# Reading a nanobody interface on an AraC family regulator, one substitution at a time

The target is an AraC family transcriptional regulator from an unclassified Clostridium, and the binder is a nanobody. Both chains are numbered sequentially as shown.

Target sequence: MFLLNQGDNIVYKACEDVLKHIDEDITLTSIANKLNISKNYLCSIFKQQTGENFLEYATRAKMERAKILLKKYDYKVY

Starting nanobody: EVQLLESGGGLVQPGGSLRLSCAASGRNIIFLDMAWFRQAPGKERELVSEIILIGMINYADSVKGRFTISRDNSKNTLYLQMNSLKPEDTAVYYCNAKLHAGGGVYDYWGQGTLVTVSS

The structures are modelled, and each verdict on binding is a computer's estimate, not a lab measurement.

## 1. Round 1: L to E at position 53

L53 sits in CDR2 of the nanobody. Its backbone hydrogen-bonds to the target's Y57, and its side chain packs against Y57, R60, A61 and E64 of the target. Replacing it with E is predicted to impair binding, so the starting design remains the reference.

The model gives no reliable placement for E53, so there are no new contacts to read. A likely reason is that a charged side chain gives up greasy packing and brings a negative charge near the target's E64.

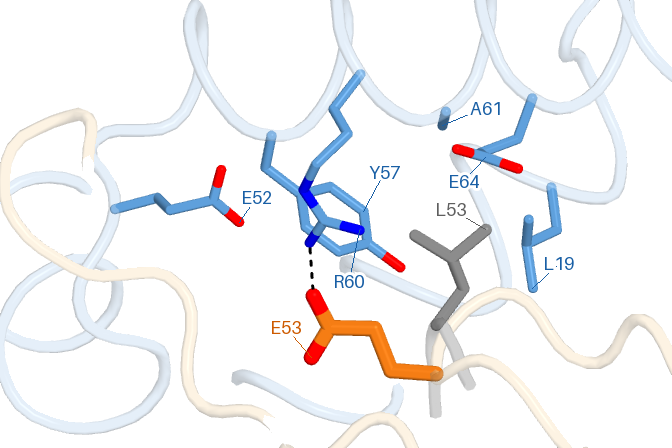
Close-up of L53E, old side chain in gray, new one in orange, and target residues L19, E52, Y57, R60, A61 and E64 in blue. Only one of the repeated predictions is pictured each time, with dashes for its possible hydrogen bonds; the text goes by what most predictions agree on, which may be fewer bonds.

## 2. Round 2: F to Y at position 31

F31, in CDR1, rests against V11, Q49 and T50 of the target. With Y in its place, binding is predicted to stay about the same, and the reference doesn't change.

Y31 keeps all three of those contacts, touches D8 as well, and its side chain hydrogen-bonds to D8's backbone. On paper that is a gain. One possibility is that the cost of pulling the polar hydroxyl out of water cancels it.

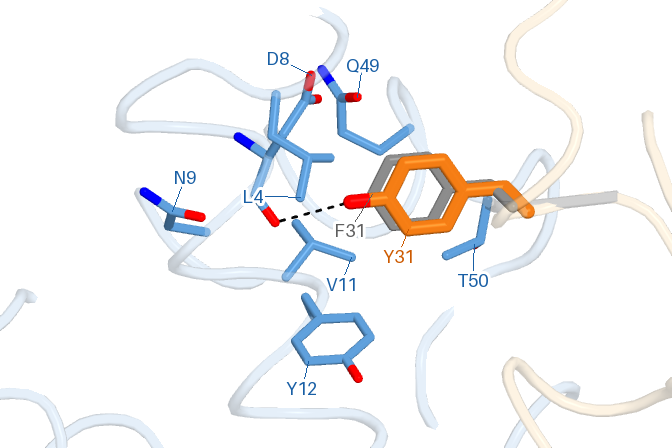
Close-up of F31Y with target residues L4, D8, N9, V11, Y12, Q49 and T50.

## 3. Round 3: G to V at position 55

G55 is in CDR2 and, having no side chain, makes no lasting contact with the target. Putting V there is predicted to improve binding, and the V55 design becomes the reference.

V55 packs against the target's Y12, C15, E16 and L19, and its backbone hydrogen-bonds to the backbone of L4. The whole pose also shifts: the nanobody's I54 now reaches T50, M56 reaches M1 and L19, and A101 lets go of G51. The new greasy contact probably helps, but the shift makes it hard to say how much of the gain is V55's own.

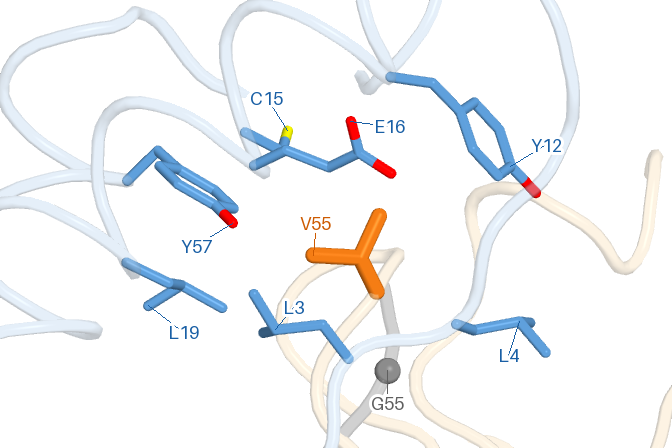
Close-up of G55V with target residues L3, L4, Y12, C15, E16, L19 and Y57.

## 4. Round 4: L to G at position 53

Back to L53, which in the new reference still has its backbone hydrogen bond to the target's Y57 and its packing on Y57, R60, A61 and E64. Cutting the side chain away with G is predicted to weaken binding, so the reference stands.

G53 keeps the backbone hydrogen bond but loses the packing. Nearby, I52 picks up I68, while M56 trades E64 for A61 and R65. This suggests that the leucine side chain matters in its own right, and that the backbone bond can't make up for it.

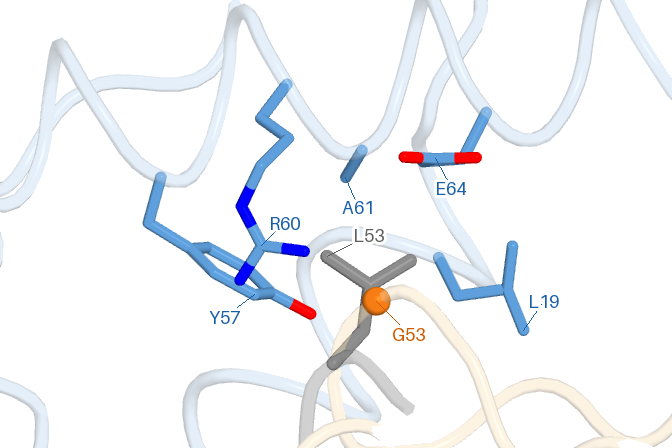
Close-up of L53G with target residues L19, Y57, R60, A61 and E64.

## 5. Round 5: G to S at position 102

G102 lies in CDR3 and only grazes the target's G51. Swapping in S is predicted to make no real difference to binding, and the reference is kept.

S102 finds no lasting partner on the target. A small change at the edge of the contact area would be expected to count for little.

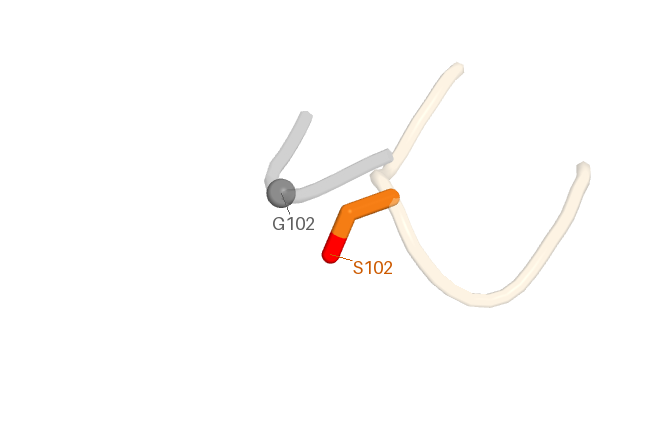
Close-up of G102S, where no target residue is close enough to be drawn.

## 6. Round 6: L to E at position 53

This is the substitution from round 1, now made beside V55. L53 has the same contacts as before: Y57 through its backbone, and Y57, R60, A61 and E64 through packing. E is predicted to impair binding severely here, and the reference is unchanged.

Again the model can't place E53 with confidence. The inference from round 1 still fits: lost greasy packing, plus a negative charge near E64.

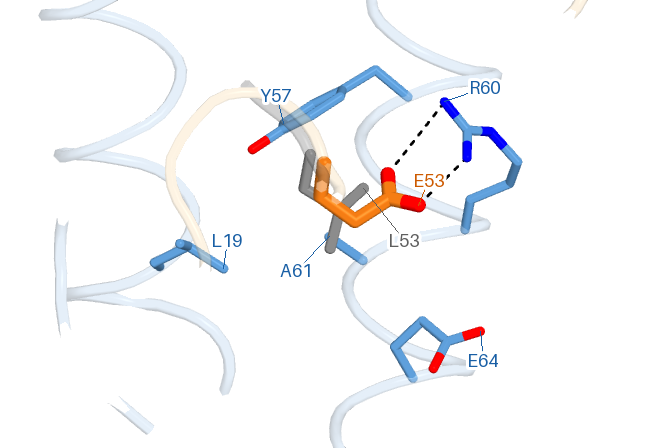
Close-up of L53E in the V55 design, with target residues L19, Y57, R60, A61 and E64.

## 7. Round 7: F to W at position 31

In the shifted pose, F31 of the nanobody packs on the target's Y12, Q49 and T50. Going up to W is predicted to strengthen binding, and the design with W31 and V55 takes over as the reference.

W31 holds those three contacts and adds V11, while I54 loses its touch on T50. The larger aromatic surface is the likely source of the gain. Y, tried here in round 2, adds a hydroxyl but little extra aromatic surface.

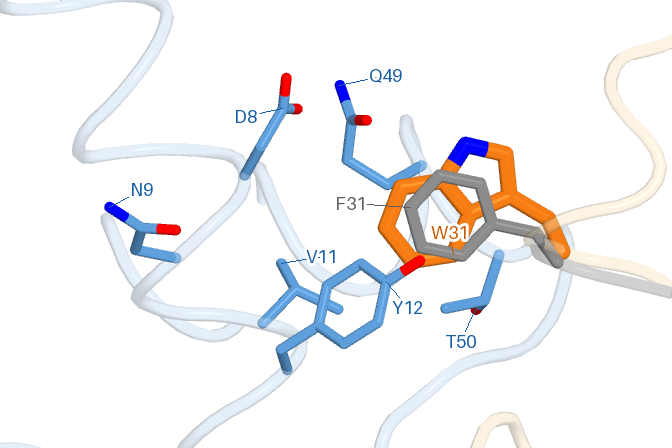
Close-up of F31W with target residues D8, N9, V11, Y12, Q49 and T50.

## 8. Round 8: H to Y at position 100

H100, in CDR3, packs on E52 and R60 of the target and hydrogen-bonds to R60. Y in its place is predicted to bind about equally well, so the reference doesn't move.

Y100 still packs on both residues but drops the hydrogen bond. Its larger aromatic ring may offset that loss.

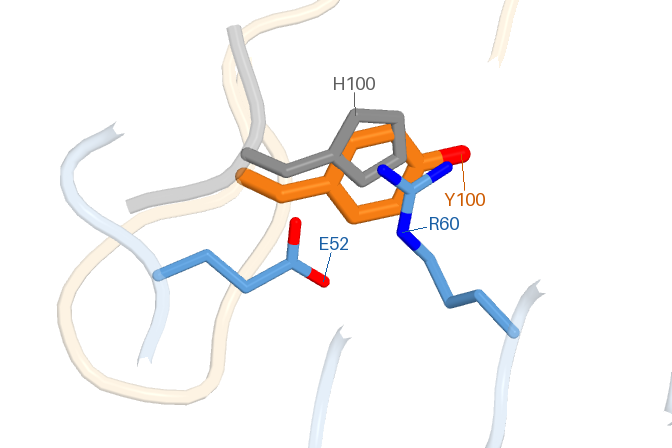
Close-up of H100Y with target residues E52 and R60.

## 9. Round 9: V to W at position 55

V55, carried forward since round 3, packs on the target's Y12, C15, E16 and L19. Enlarging it to W is predicted to weaken binding, and V55 stays.

The contacts don't explain this. W55 touches the same four residues, and its side chain even gains a hydrogen bond to Y12's backbone. Perhaps such a bulky group fits only at some cost that a contact list doesn't show.

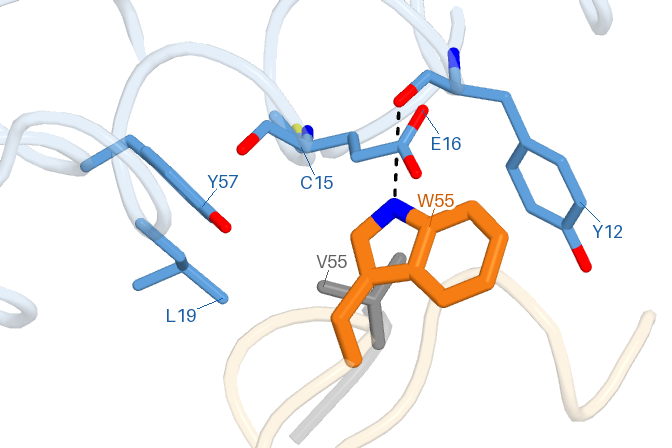
Close-up of V55W with target residues Y12, C15, E16, L19 and Y57.

## 10. Round 10: I to H at position 52

I52, in CDR2, packs against the target's E64. Changing it to H is predicted to impair binding, and the reference holds.

H52 still packs on E64, and two neighbors gain contacts: W31 with N9, and I54 with T50. So the contact list doesn't account for the drop. The more polar side chain may simply be less at ease in this spot.

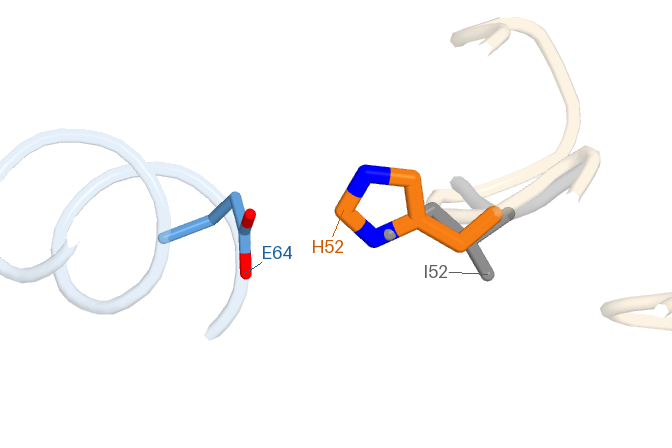
Close-up of I52H with target residue E64.

## 11. Round 11: H to W at position 100

H100 is as it was in round 8, packed on the target's E52 and R60 and hydrogen-bonded to R60. W is predicted to leave binding much as it was, and the reference remains.

The result mirrors Y: W100 packs on both target residues without the hydrogen bond. Once more, added aromatic surface may make up for the missing bond.

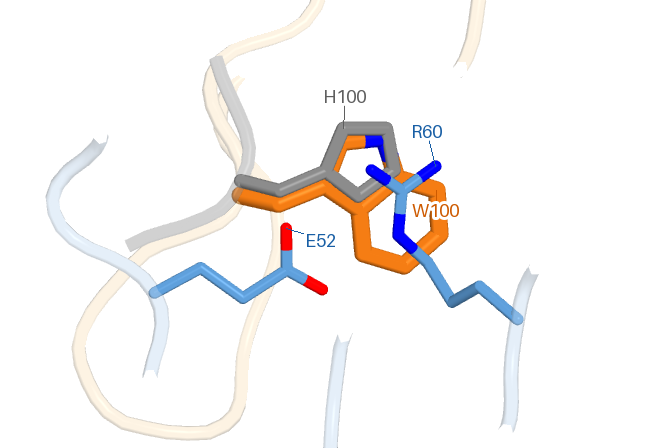
Close-up of H100W with target residues E52 and R60.

## 12. Round 12: D to W at position 33

D33, in CDR1, forms a salt bridge with the target's R60. Replacing it with W is predicted to weaken binding drastically, so D33 is kept.

W33 packs on R60 but can't pair with its charge. Two side effects look harmless or even helpful: I54 regains T50, and the nanobody's E50 is no longer so close to the like-charged E64. Neither rescues the design, which points to the lost salt bridge as the likely problem.

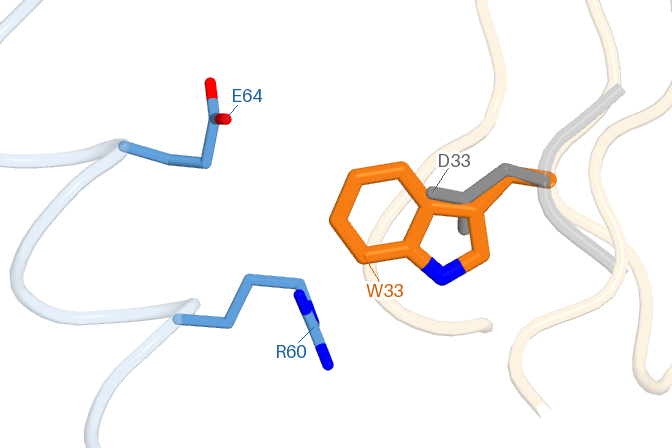
Close-up of D33W with target residues R60 and E64.

## 13. Round 13: M to L at position 56

M56, in CDR2, packs on the target's L19 in this reference. Substituting L is predicted to change binding hardly at all, and the reference is retained.

L56 packs on L19 too. The two side chains are similar in size and both greasy, so an even result makes sense.

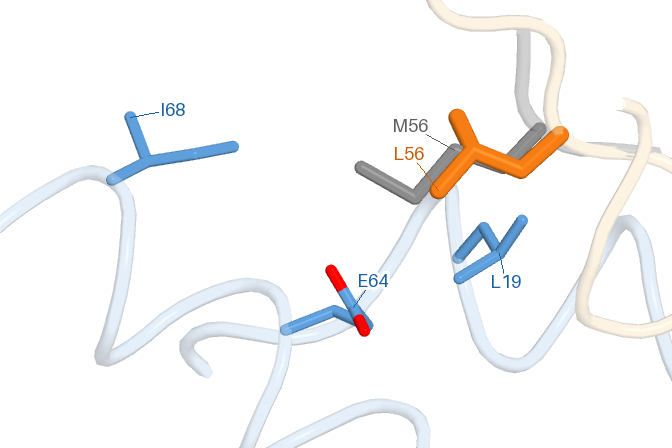
Close-up of M56L with target residues L19, E64 and I68.

## 14. Round 14: I to F at position 30

I30, in CDR1, packs on the target's Y12. Exchanging it for F is predicted to improve binding, and the reference now carries F30, W31 and V55.

F30 keeps Y12 and adds Q6, while the neighboring W31 picks up N9. The broader aromatic side chain probably covers more of the target here.

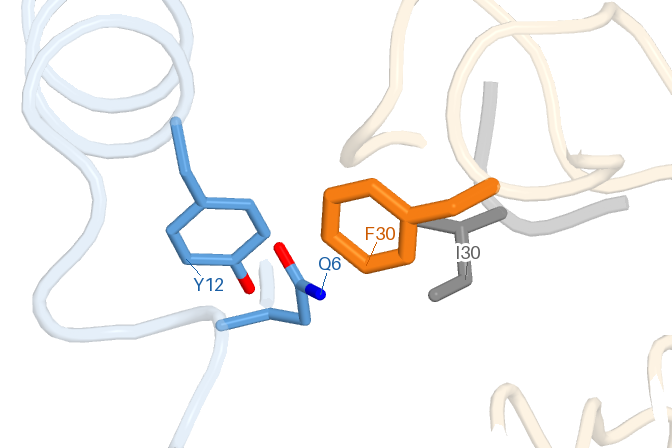
Close-up of I30F with target residues Q6 and Y12.

## 15. Round 15: H to Y at position 100

This repeats round 8 on the newer reference, where H100 hydrogen-bonds to the target's R60 and packs on it. Y is again predicted to leave binding roughly level, with no change of reference.

Y100 packs on E52 and R60, and the hydrogen bond goes. The same trade of a polar contact for aromatic surface fits.

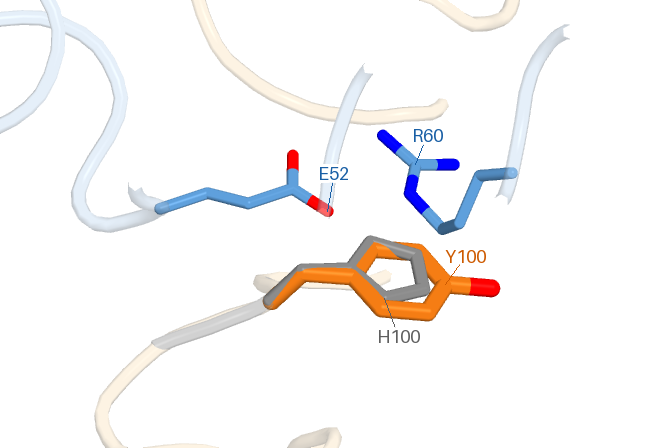
Close-up of H100Y in the F30 design, with target residues E52 and R60.

## 16. Round 16: L to E at position 53

L53 keeps its backbone bond to the target's Y57 and its packing on Y57, R60, A61 and E64. E, tried here for the third time, is predicted to impair binding heavily, and L53 stays.

No trustworthy placement emerges for E53 this time either. The earlier inference about charge and lost packing still holds.

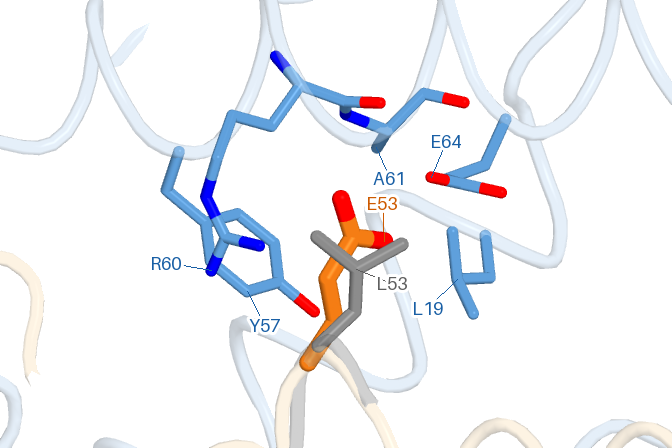
Close-up of L53E laid onto the earlier design's pose, with target residues L19, Y57, R60, A61 and E64.

## 17. Round 17: V to Y at position 55

V55 packs on Y12, C15, E16 and L19 of the target. Y is predicted to weaken binding by a wide margin, so V55 is retained.

Y55 loses C15, and the pose shifts. F30 lets go of Q6, and W31 swaps N9 for D8. As with W in round 9, a large aromatic side chain seems to suit this spot poorly.

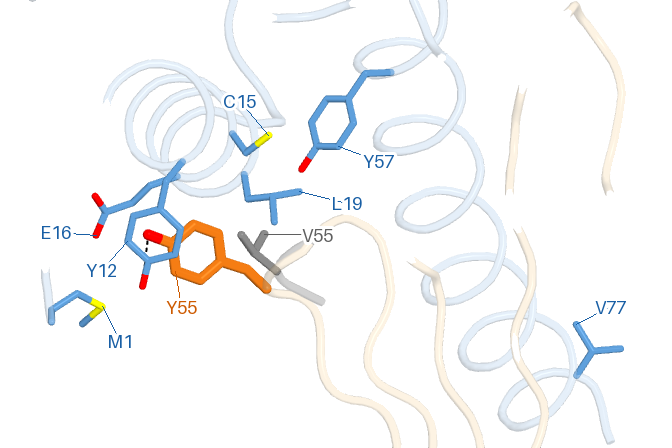
Close-up of V55Y with target residues M1, Y12, C15, E16, L19, Y57 and V77.

## 18. Round 18: D to Y at position 33

D33 still holds its salt bridge to the target's R60. Y is predicted to impair binding profoundly, and the reference is unaltered.

Y33 makes no lasting contact with the target. H100 loses its hydrogen bond to R60 and M56 loses E64, though I54 gains T50 and E50 moves away from E64. As with W, the missing negative charge opposite R60 is the likeliest reason.

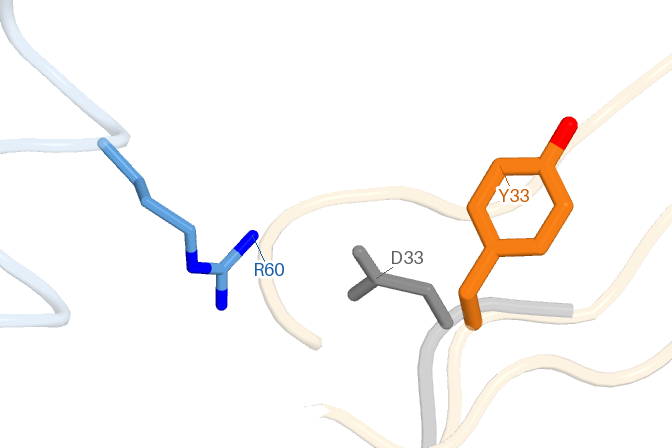
Close-up of D33Y with target residue R60.

## 19. Round 19: I to D at position 52

I52 packs on the target's E64. D is predicted to damage binding greatly, and I52 stays in place.

The model offers no dependable position for D52. A negative charge placed near E64 would be expected to repel it, on top of the lost greasy surface.

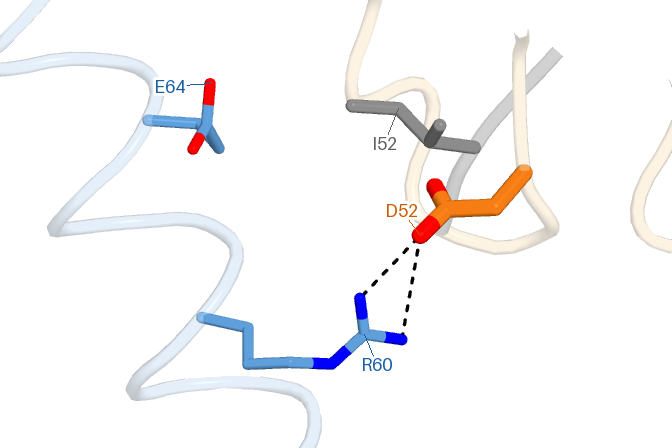
Close-up of I52D with target residues R60 and E64.

## Where the design ends up

The best design is the one from round 14, with F30, W31 and V55. It is predicted to bind far better than the starting nanobody, with moderate confidence in the modelled interface.

Final nanobody: EVQLLESGGGLVQPGGSLRLSCAASGRNIFWLDMAWFRQAPGKERELVSEIILIVMINYADSVKGRFTISRDNSKNTLYLQMNSLKPEDTAVYYCNAKLHAGGGVYDYWGQGTLVTVSS

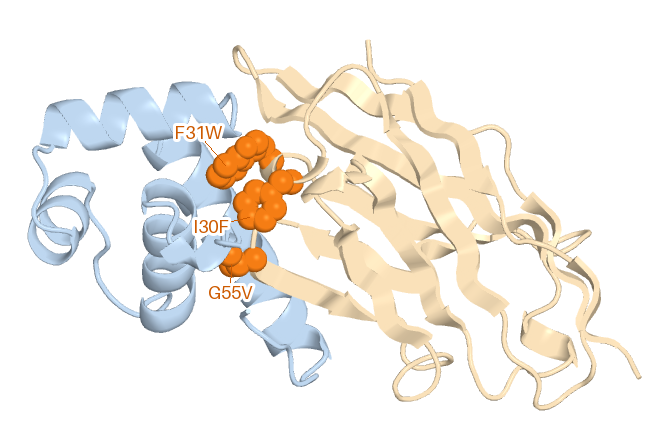
The whole final complex, target in pale blue and binder in pale orange, with the side chains that differ from the start as orange spheres.

## What this target wants from a binder

The predictions favor broad aromatic side chains in CDR1. At position 31, W beats F against the target's V11, Y12, Q49 and T50, while Y only matches F. At position 30, F beats I beside Q6 and Y12.

Between them and CDR3, position 33 needs a negative charge to pair with the target's R60. Neither aromatic tried there makes up for losing it.

CDR2 calls for greasy side chains of the right size. L53 should stay: G keeps its backbone bond to Y57 yet still does worse, and E fails every time. I52 is favored over both H and D. At position 55, V is preferred to G, W and Y, though its gain over G came with a shift in pose. Position 56 accepts M or L equally.

CDR3 is more forgiving. H, Y and W come out about even at position 100 against R60, and G or S will do at position 102.

Above all, avoid adding acidic side chains at positions 52 and 53, close to the target's E64, and avoid removing the one at 33 that faces R60. The nanobody's own E50 also sits near E64, but no substitution was tried there, so its effect remains an open question.